# Nanobody recognition of an alphaproteobacterial host attachment protein

The target is a host attachment protein from Alphaproteobacteria, and the sequence used here may be a single domain of it. The site is a largely helical surface, bordered by a strand and loops, where aliphatic side chains lie among histidines and charged residues.

Target sequence: MSHPPVPHKTLIVVGTGEGATFYRNSGKSGELKLEHEHDLKPGDLADQGPAGKQPADTSPKESMEATFSKILAHHLYDLAQKHKFDDLILVLDPETLGETRPSLHVSVTEKIRLELPKTLSNNKIADIERSILAAM

Starting nanobody (VHH): QLQLVESGGGLVQAGGSLRLSCTASGRTYVMGWFRQGPGKEREFVALIFVPLGFTYYADSVKGRFTISRDNAKNTLYLQMNSLKSEDTAVYYCAANTDFPLSSGGWKYWGKGTRVTVSS

Co-folded model of the target and the binder:
């Protein structure tokens, strides 16, 4: 049984509990060509200030990493509300996927085409593309 | 540009309570509180994401402090209970108007409000 092709402009999230990289499919229907869009890291909100100092204490940063799944869920909600994607693929390690999935709003979950429970955050784009196509 | 104005700081005895407020001049997507004690580096206290109401607290204040928001007034609150001398600090309100995407930090900051906890 064939799977439908990955739609043009599908948003692809590849990450772990330590951060996520966002790609966009620039390929036409049936072609998958990921282009990097932006990154999201757990410390982005907690460790910056007016003086630009980095915290010496790891406790607040470690706490933000422990809630990265909720930060990611909020980011996806924001993008969905701004109509930044119609189709979504999540490529997250199993633990992060399990933590993130229950926190997703219906406006995000209704757009998910594939949930791939794999750790691909350090992989080349071609390997990520291959893994997505094999799971479709 | 977004402006943040804190209020509610003051002198309070240990074990007491105080409520800080921060009024934003425009829409915010995430707001938070930071503090800087005498001779210390600035540290995170709490944050709230406006659309879904997700909150997060530093371990040192969990169970004692409550962050909340009045969406109609664009006003952030920090209810501080069971205050300790180590809570003495200048408290800063911070916000972003959109979710930060990368390398950014908190984009907008208030001037701070001083809280002194006496023993």

Residues are numbered sequentially along each chain, without an antibody numbering scheme. All structures and outcomes below are computed, and none has been measured at the bench.

In the starting complex, binder Phe49, Pro51, Leu52 and Phe54 gather around target His74, while binder Phe99, Pro100 and Trp106 between them cover target Leu40, Leu45, Ile71 and His75. Each mutant is made from, and compared with, the template, meaning the best design up to that point.

## 1. F54D

Predicted affinity decreases with F54D. Binder Phe54 lies against Lys70 and His74 on a target helix, and the aspartate mutant cannot be placed reliably on the target. A carboxylate might seem a natural partner for lysine, but this patch probably benefits more from a broad ring covering the lysine's methylene groups. The template is unchanged.

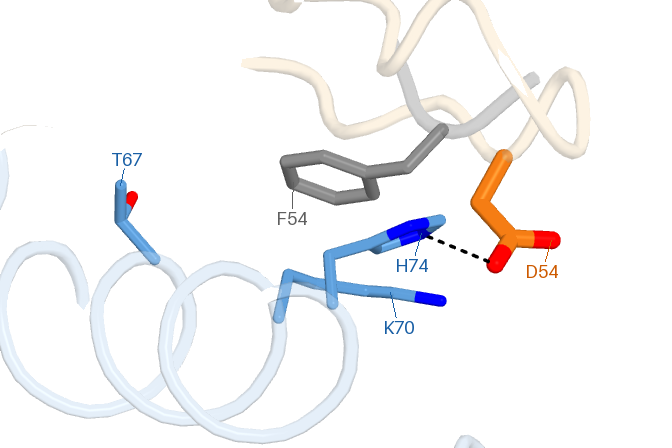
F54D beside target Thr67, Lys70 and His74, with the old side chain in gray, the new one in orange and target residues in blue. In every panel, a dashed line is a polar contact in that particular model; the discussion ignores those that don't recur across predictions.

## 2. L52S+S102F

The pair L52S+S102F is predicted to impair binding. In the template, Leu52 rests on target His74 and Ser102 only grazes target Asp44. The swaps remove nonpolar surface from one place and add bulk at another, leaving the binding mode uncertain. Either could be responsible, and neither is kept.

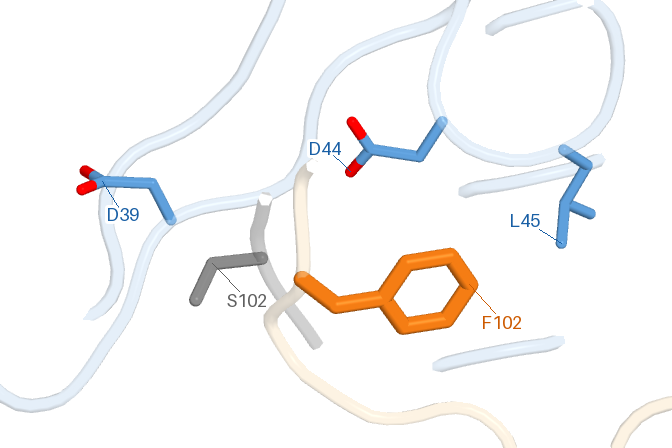
S102F near target Asp39, Asp44 and Leu45, with the mutant laid onto the template's pose.

## 3. Y29V

Y29V comes out behind in the prediction. Tyr29, in the binder's first hypervariable loop (CDR1), leans on target Asp78, and with valine there no dependable complex emerges. The starting arrangement may rely on the reach of the ring, which a short, branched side chain lacks. The template keeps its tyrosine.

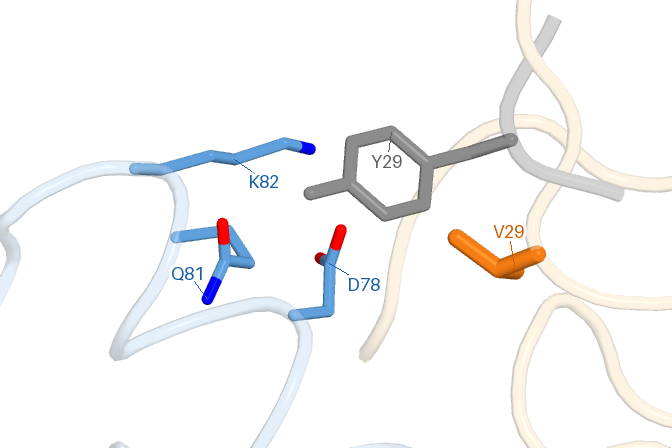
Y29V with target Asp78, Gln81 and Lys82.

## 4. F99L

The calculation disfavors F99L. Phe99, in the binder's CDR3, sits among target Leu40, Ile71 and His75, where a strand meets a helix. Leucine preserves the hydrophobic character, yet the mutant has no well-defined position on the target. Spanning this junction plausibly takes the larger, flatter ring, so Phe99 stays.

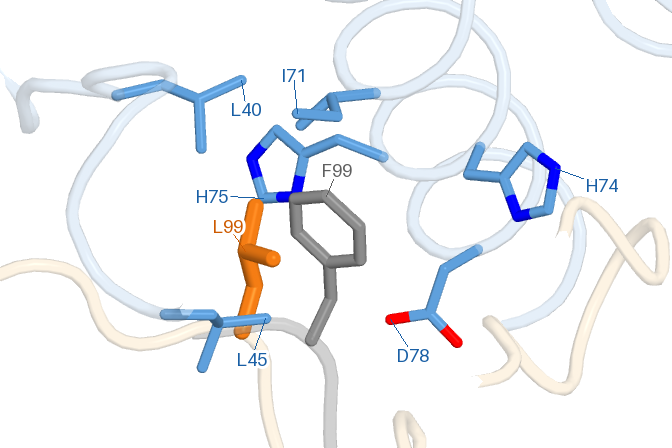
F99L among target Leu40, Leu45, Ile71, His74, His75 and Asp78.

## 5. F49P+Y56W+L101R

Predicted affinity is lower for F49P+Y56W+L101R. Before the swaps, binder Phe49 touches target Leu45, Ile71 and His74, binder Tyr56 meets target Thr67, and binder Leu101 lies against target His38 and His75. Afterward the docking is too uncertain to read. Proline could distort its strand, tryptophan could crowd the helix, and arginine brings a charge that is costly to bury. These effects cannot be separated, and the set is dropped.

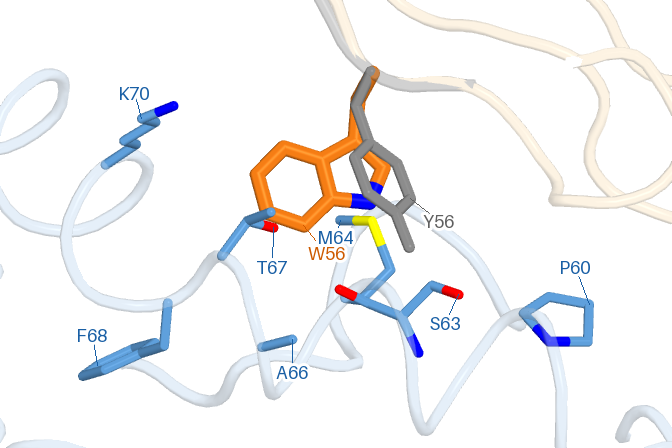
Y56W, with the mutant laid onto the template's pose, near target Ser63, Met64, Thr67 and Lys70.

## 6. Y29F+L52D+L101G

With Y29F+L52D+L101G, predicted affinity increases. Binder Phe29 keeps the contact that tyrosine makes with target Asp78 and also reaches target His74 and Tyr77. Binder Asp52 stays against target His74, as leucine does, and adds a hydrogen bond to it. Binder Gly101 gives up the leucine's contacts with target His38 and His75.

The whole nanobody also shifts. Its Phe34 and Phe44 meet target Gln48 and Ala46, respectively, and its Asp98 settles against target Lys82. Meanwhile its Arg42 leaves target Gly49 and Pro50, and its Pro51 leaves target Tyr77. Glycine may give CDR3 the freedom to seat differently, but no single swap can be credited. This mutant becomes the template.

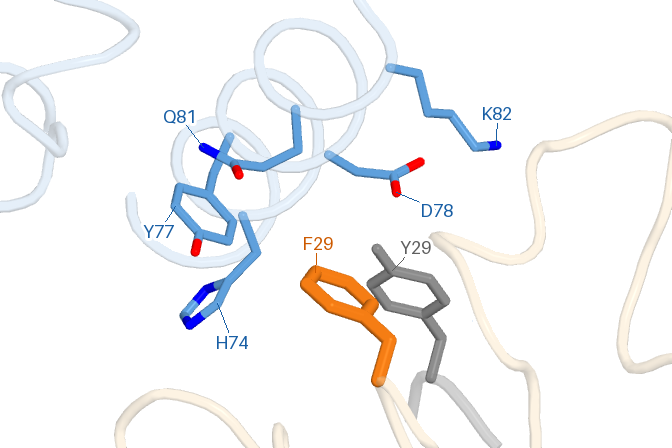
Y29F with target His74, Tyr77, Asp78, Gln81 and Lys82.

## 7. F49N+D52E+F54D

F49N+D52E+F54D is predicted to impair binding severely. In the template, Phe49 contacts target Leu45 and His74, Phe54 covers target Lys70 and His74, and Asp52 hydrogen-bonds to that same histidine. The mutant trades both rings for small polar groups and lengthens the acid, and no credible complex results. Loss of the nonpolar cover around target His74 is a likely cause. None of the swaps is retained.

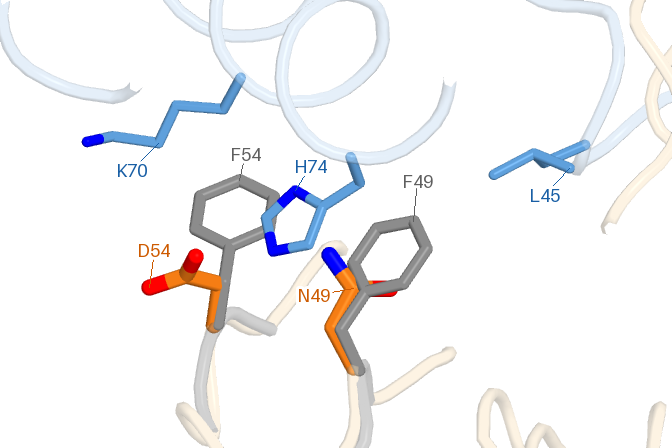
F49N and F54D near target Leu45, Lys70 and His74, with the mutant laid onto the template's pose.

## 8. V30F+D52L

V30F+D52L comes out far ahead in the prediction. Binder Val30 has no lasting contact with the target, whereas Phe30 reaches target Pro42 and Leu45, nonpolar partners well suited to an aromatic ring. Binder position 52 returns to leucine, exchanging its hydrogen bond and packing with target His74 for a place against target Lys70.

The nanobody moves again, bringing its Phe44 onto target Pro60, its Leu47 onto target Met64 and its Phe49 onto target Ile71. Binder Phe49 lets go of target Leu45, and binder Phe29 withdraws from target His74 and Tyr77. A more continuous hydrophobic interface probably explains the gain, although the share of each swap is unknown. Both pass into the new template.

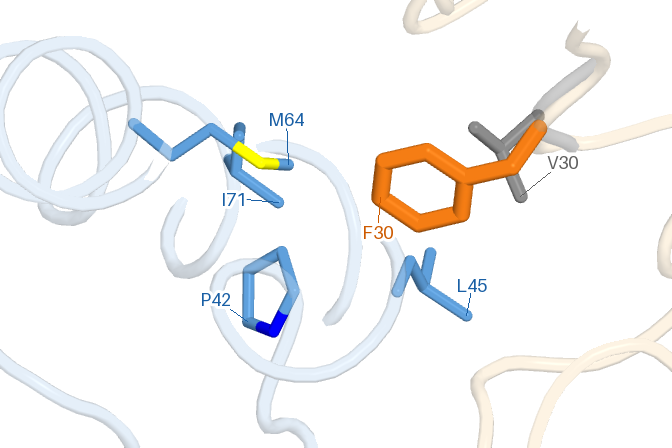
V30F with target Pro42, Leu45, Met64 and Ile71, the old binder being laid onto the new pose.

## 9. F30V+F49Y+P51S

Predicted affinity decreases sharply with F30V+F49Y+P51S. The swaps remove the binder ring that covers target Pro42 and Leu45, add a hydroxyl to the ring lying on target Ile71 and His74, and replace the rigid proline that also touches that histidine. The mutant finds no settled orientation. This agrees with an important role for binder Phe30, but the other swaps may contribute. The template stands.

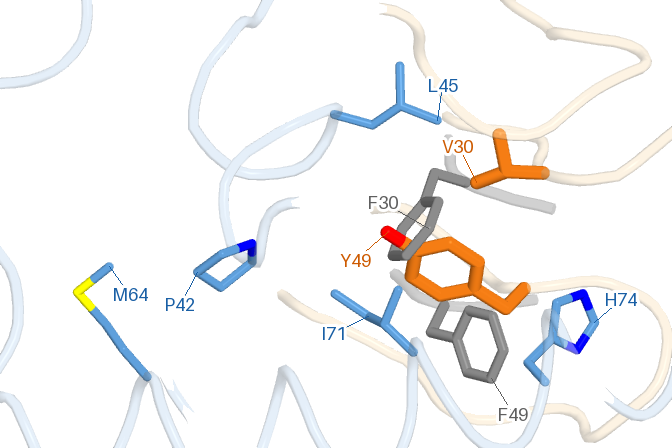
F49Y and F30V with target Pro42, Leu45, Met64, Ile71 and His74.

## 10. G105R

G105R leaves predicted affinity essentially unchanged. Gly105, in the binder's CDR3, brushes target Leu45 and Gln48, and arginine makes only glancing contact with the leucine. At this margin of the interface, the long, charged side chain can presumably extend into solvent. With nothing gained, glycine is kept.

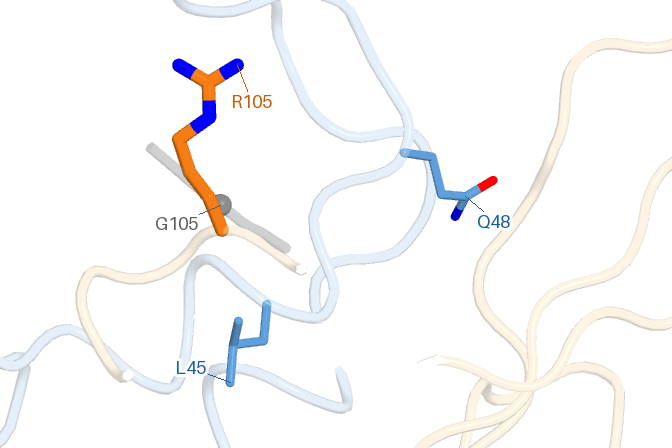
G105R beside target Leu45 and Gln48.

## 11. F54S

F54S is disfavored by the calculation. In the current template, Phe54 lies across target Thr67, Lys70 and Ile71, whereas serine makes no persistent contact. Together with F54D, this suggests that the lost ring matters in itself, since a small neutral replacement also falls short. Phe54 remains.

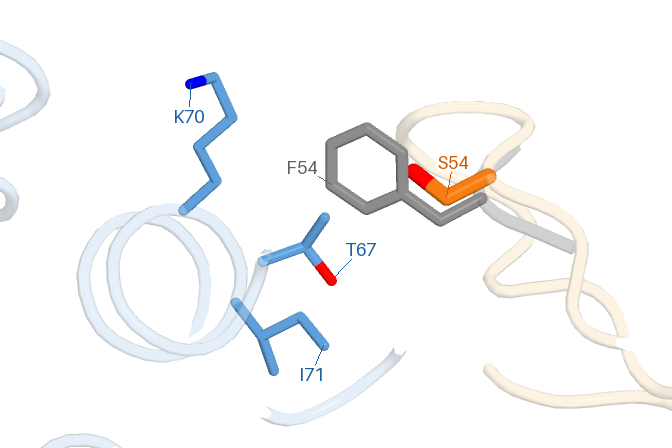
F54S with target Thr67, Lys70 and Ile71.

## 12. L47V

Predicted affinity is much lower with L47V. Leu47, a framework residue of the binder, bridges target Leu45 and Met64, and the valine mutant cannot be docked with any certainty. Valine is only one carbon smaller, but it branches closer to the backbone and probably cannot span the same gap. The template retains leucine.

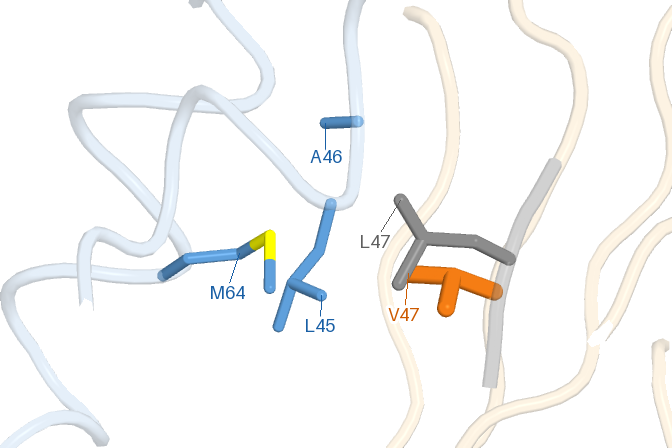
L47V with target Leu45, Ala46 and Met64.

## 13. F49I

The F49I mutant comes out far behind in the prediction. Binder Phe49 presses against target Ile71 and His74, and with isoleucine the complex is no longer well defined. Because this swap is made alone, it suggests that hydrophobicity is not enough here: a flat ring likely fits against the histidine in a way that a branched chain cannot. The swap is discarded.

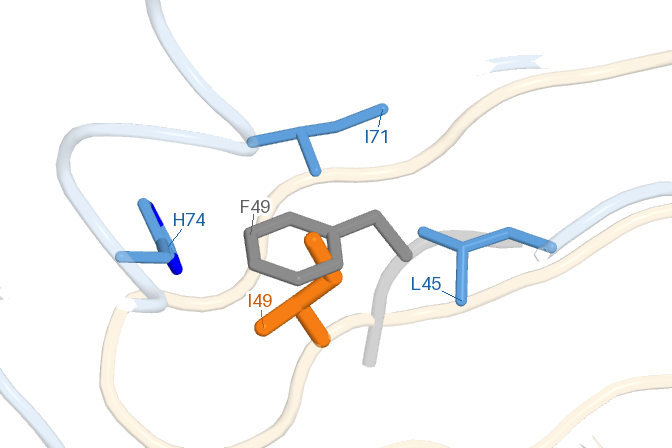
F49I with target Leu45, Ile71 and His74.

## 14. F30I+P51I+S102R

The calculation strongly disfavors F30I+P51I+S102R. In the template, Phe30 covers target Pro42 and Leu45, Pro51 touches target His74, and Ser102 hydrogen-bonds to Asp39 on the target's strand. Arginine could in principle pair with that aspartate, but the mutant yields no trustworthy structure to show it. Poorer shape matching at any of these positions could explain the loss, and the template is unaltered.

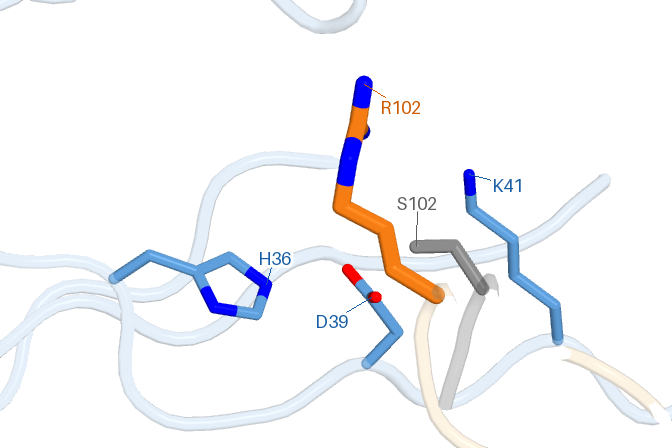
S102R near target His36, Asp39 and Lys41, with the mutant laid onto the template's pose.

## 15. Y56I+S102N+G105H

For Y56I+S102N+G105H, predicted affinity is lower. Binder Ile56 preserves the tyrosine's packing with target Ser63 and Met64 and adds target Pro60, but loses the hydrogen bond to target Thr67. Binder Asn102 loses the serine's bond to target Asp39, and binder His105 merely skims target Leu45.

Elsewhere, binder Phe30 gains target Met64, while binder Ser103 touches target Leu40 and hydrogen-bonds to the backbone of target Lys41. These additions apparently do not make up for the lost bonds, though the cost of each swap is unresolved. The set is not carried forward.

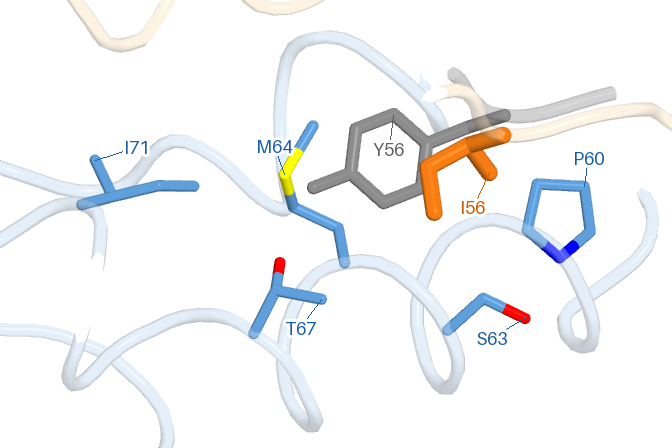
Y56I with target Pro60, Ser63, Met64, Thr67 and Ile71.

## 16. F29V

F29V is predicted to improve binding. Binder Phe29 by now rests only on target Asp78, and valine has no regular partner on the target, so the contacts do not explain the gain. Valine at this position is disfavored in the starting design, which suggests that the ring becomes dispensable once the nanobody has shifted and its Phe30 is engaged. The swap is kept.

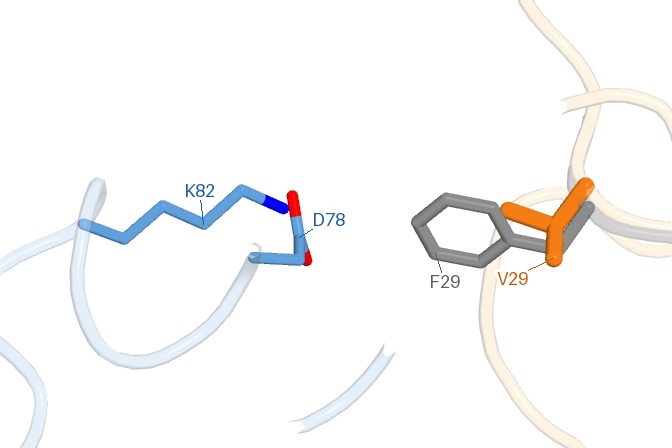
F29V with target Asp78 and Lys82.

## The resulting design and what the target asks of a binder

Mutant 16 is the best of the series, with a predicted affinity far higher than that of the start and a confidently modelled interface. Its net changes are Y29V+V30F+L101G.

Final nanobody: QLQLVESGGGLVQAGGSLRLSCTASGRTVFMGWFRQGPGKEREFVALIFVPLGFTYYADSVKGRFTISRDNAKNTLYLQMNSLKSEDTAVYYCAANTDFPGSSGGWKYWGKGTRVTVSS

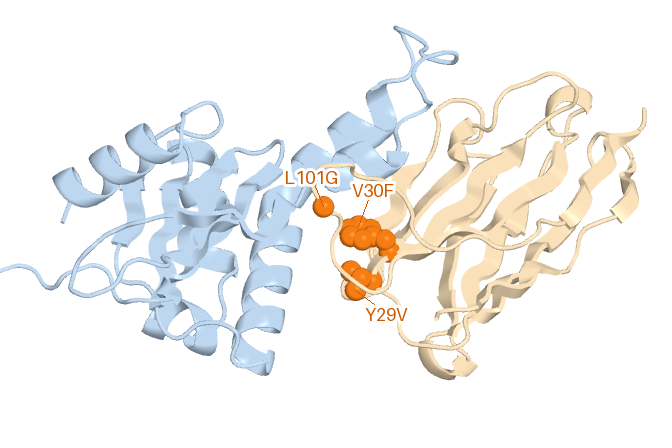
The whole final complex, with the target in pale blue, the binder in pale orange and the side chains that differ from the start as orange spheres.

The predictions favor a broad, closely fitted hydrophobic face. Single swaps give the clearest support to binder Leu47 against target Leu45 and Met64, binder Phe49 against target Ile71 and His74, and binder Phe54 against target Thr67 and Lys70. Binder Phe99, on target Leu40 and His75, is likewise preferred to leucine, though tested only in the starting design. A ring at binder position 30, over target Pro42 and Leu45, also appears valuable, on the evidence of combined swaps.

Around this core, the favored designs keep binder Tyr56 hydrogen-bonded to target Thr67 and binder Ser102 to target Asp39. Binder Trp106, which is never varied, bonds to the backbone of target Leu45. Binder position 105 tolerates arginine, and position 29 does better with valine than phenylalanine in the final arrangement. What the predictions advise against is shortening the core side chains, making them polar, or exchanging their rings for aliphatic groups, even when the swap looks conservative.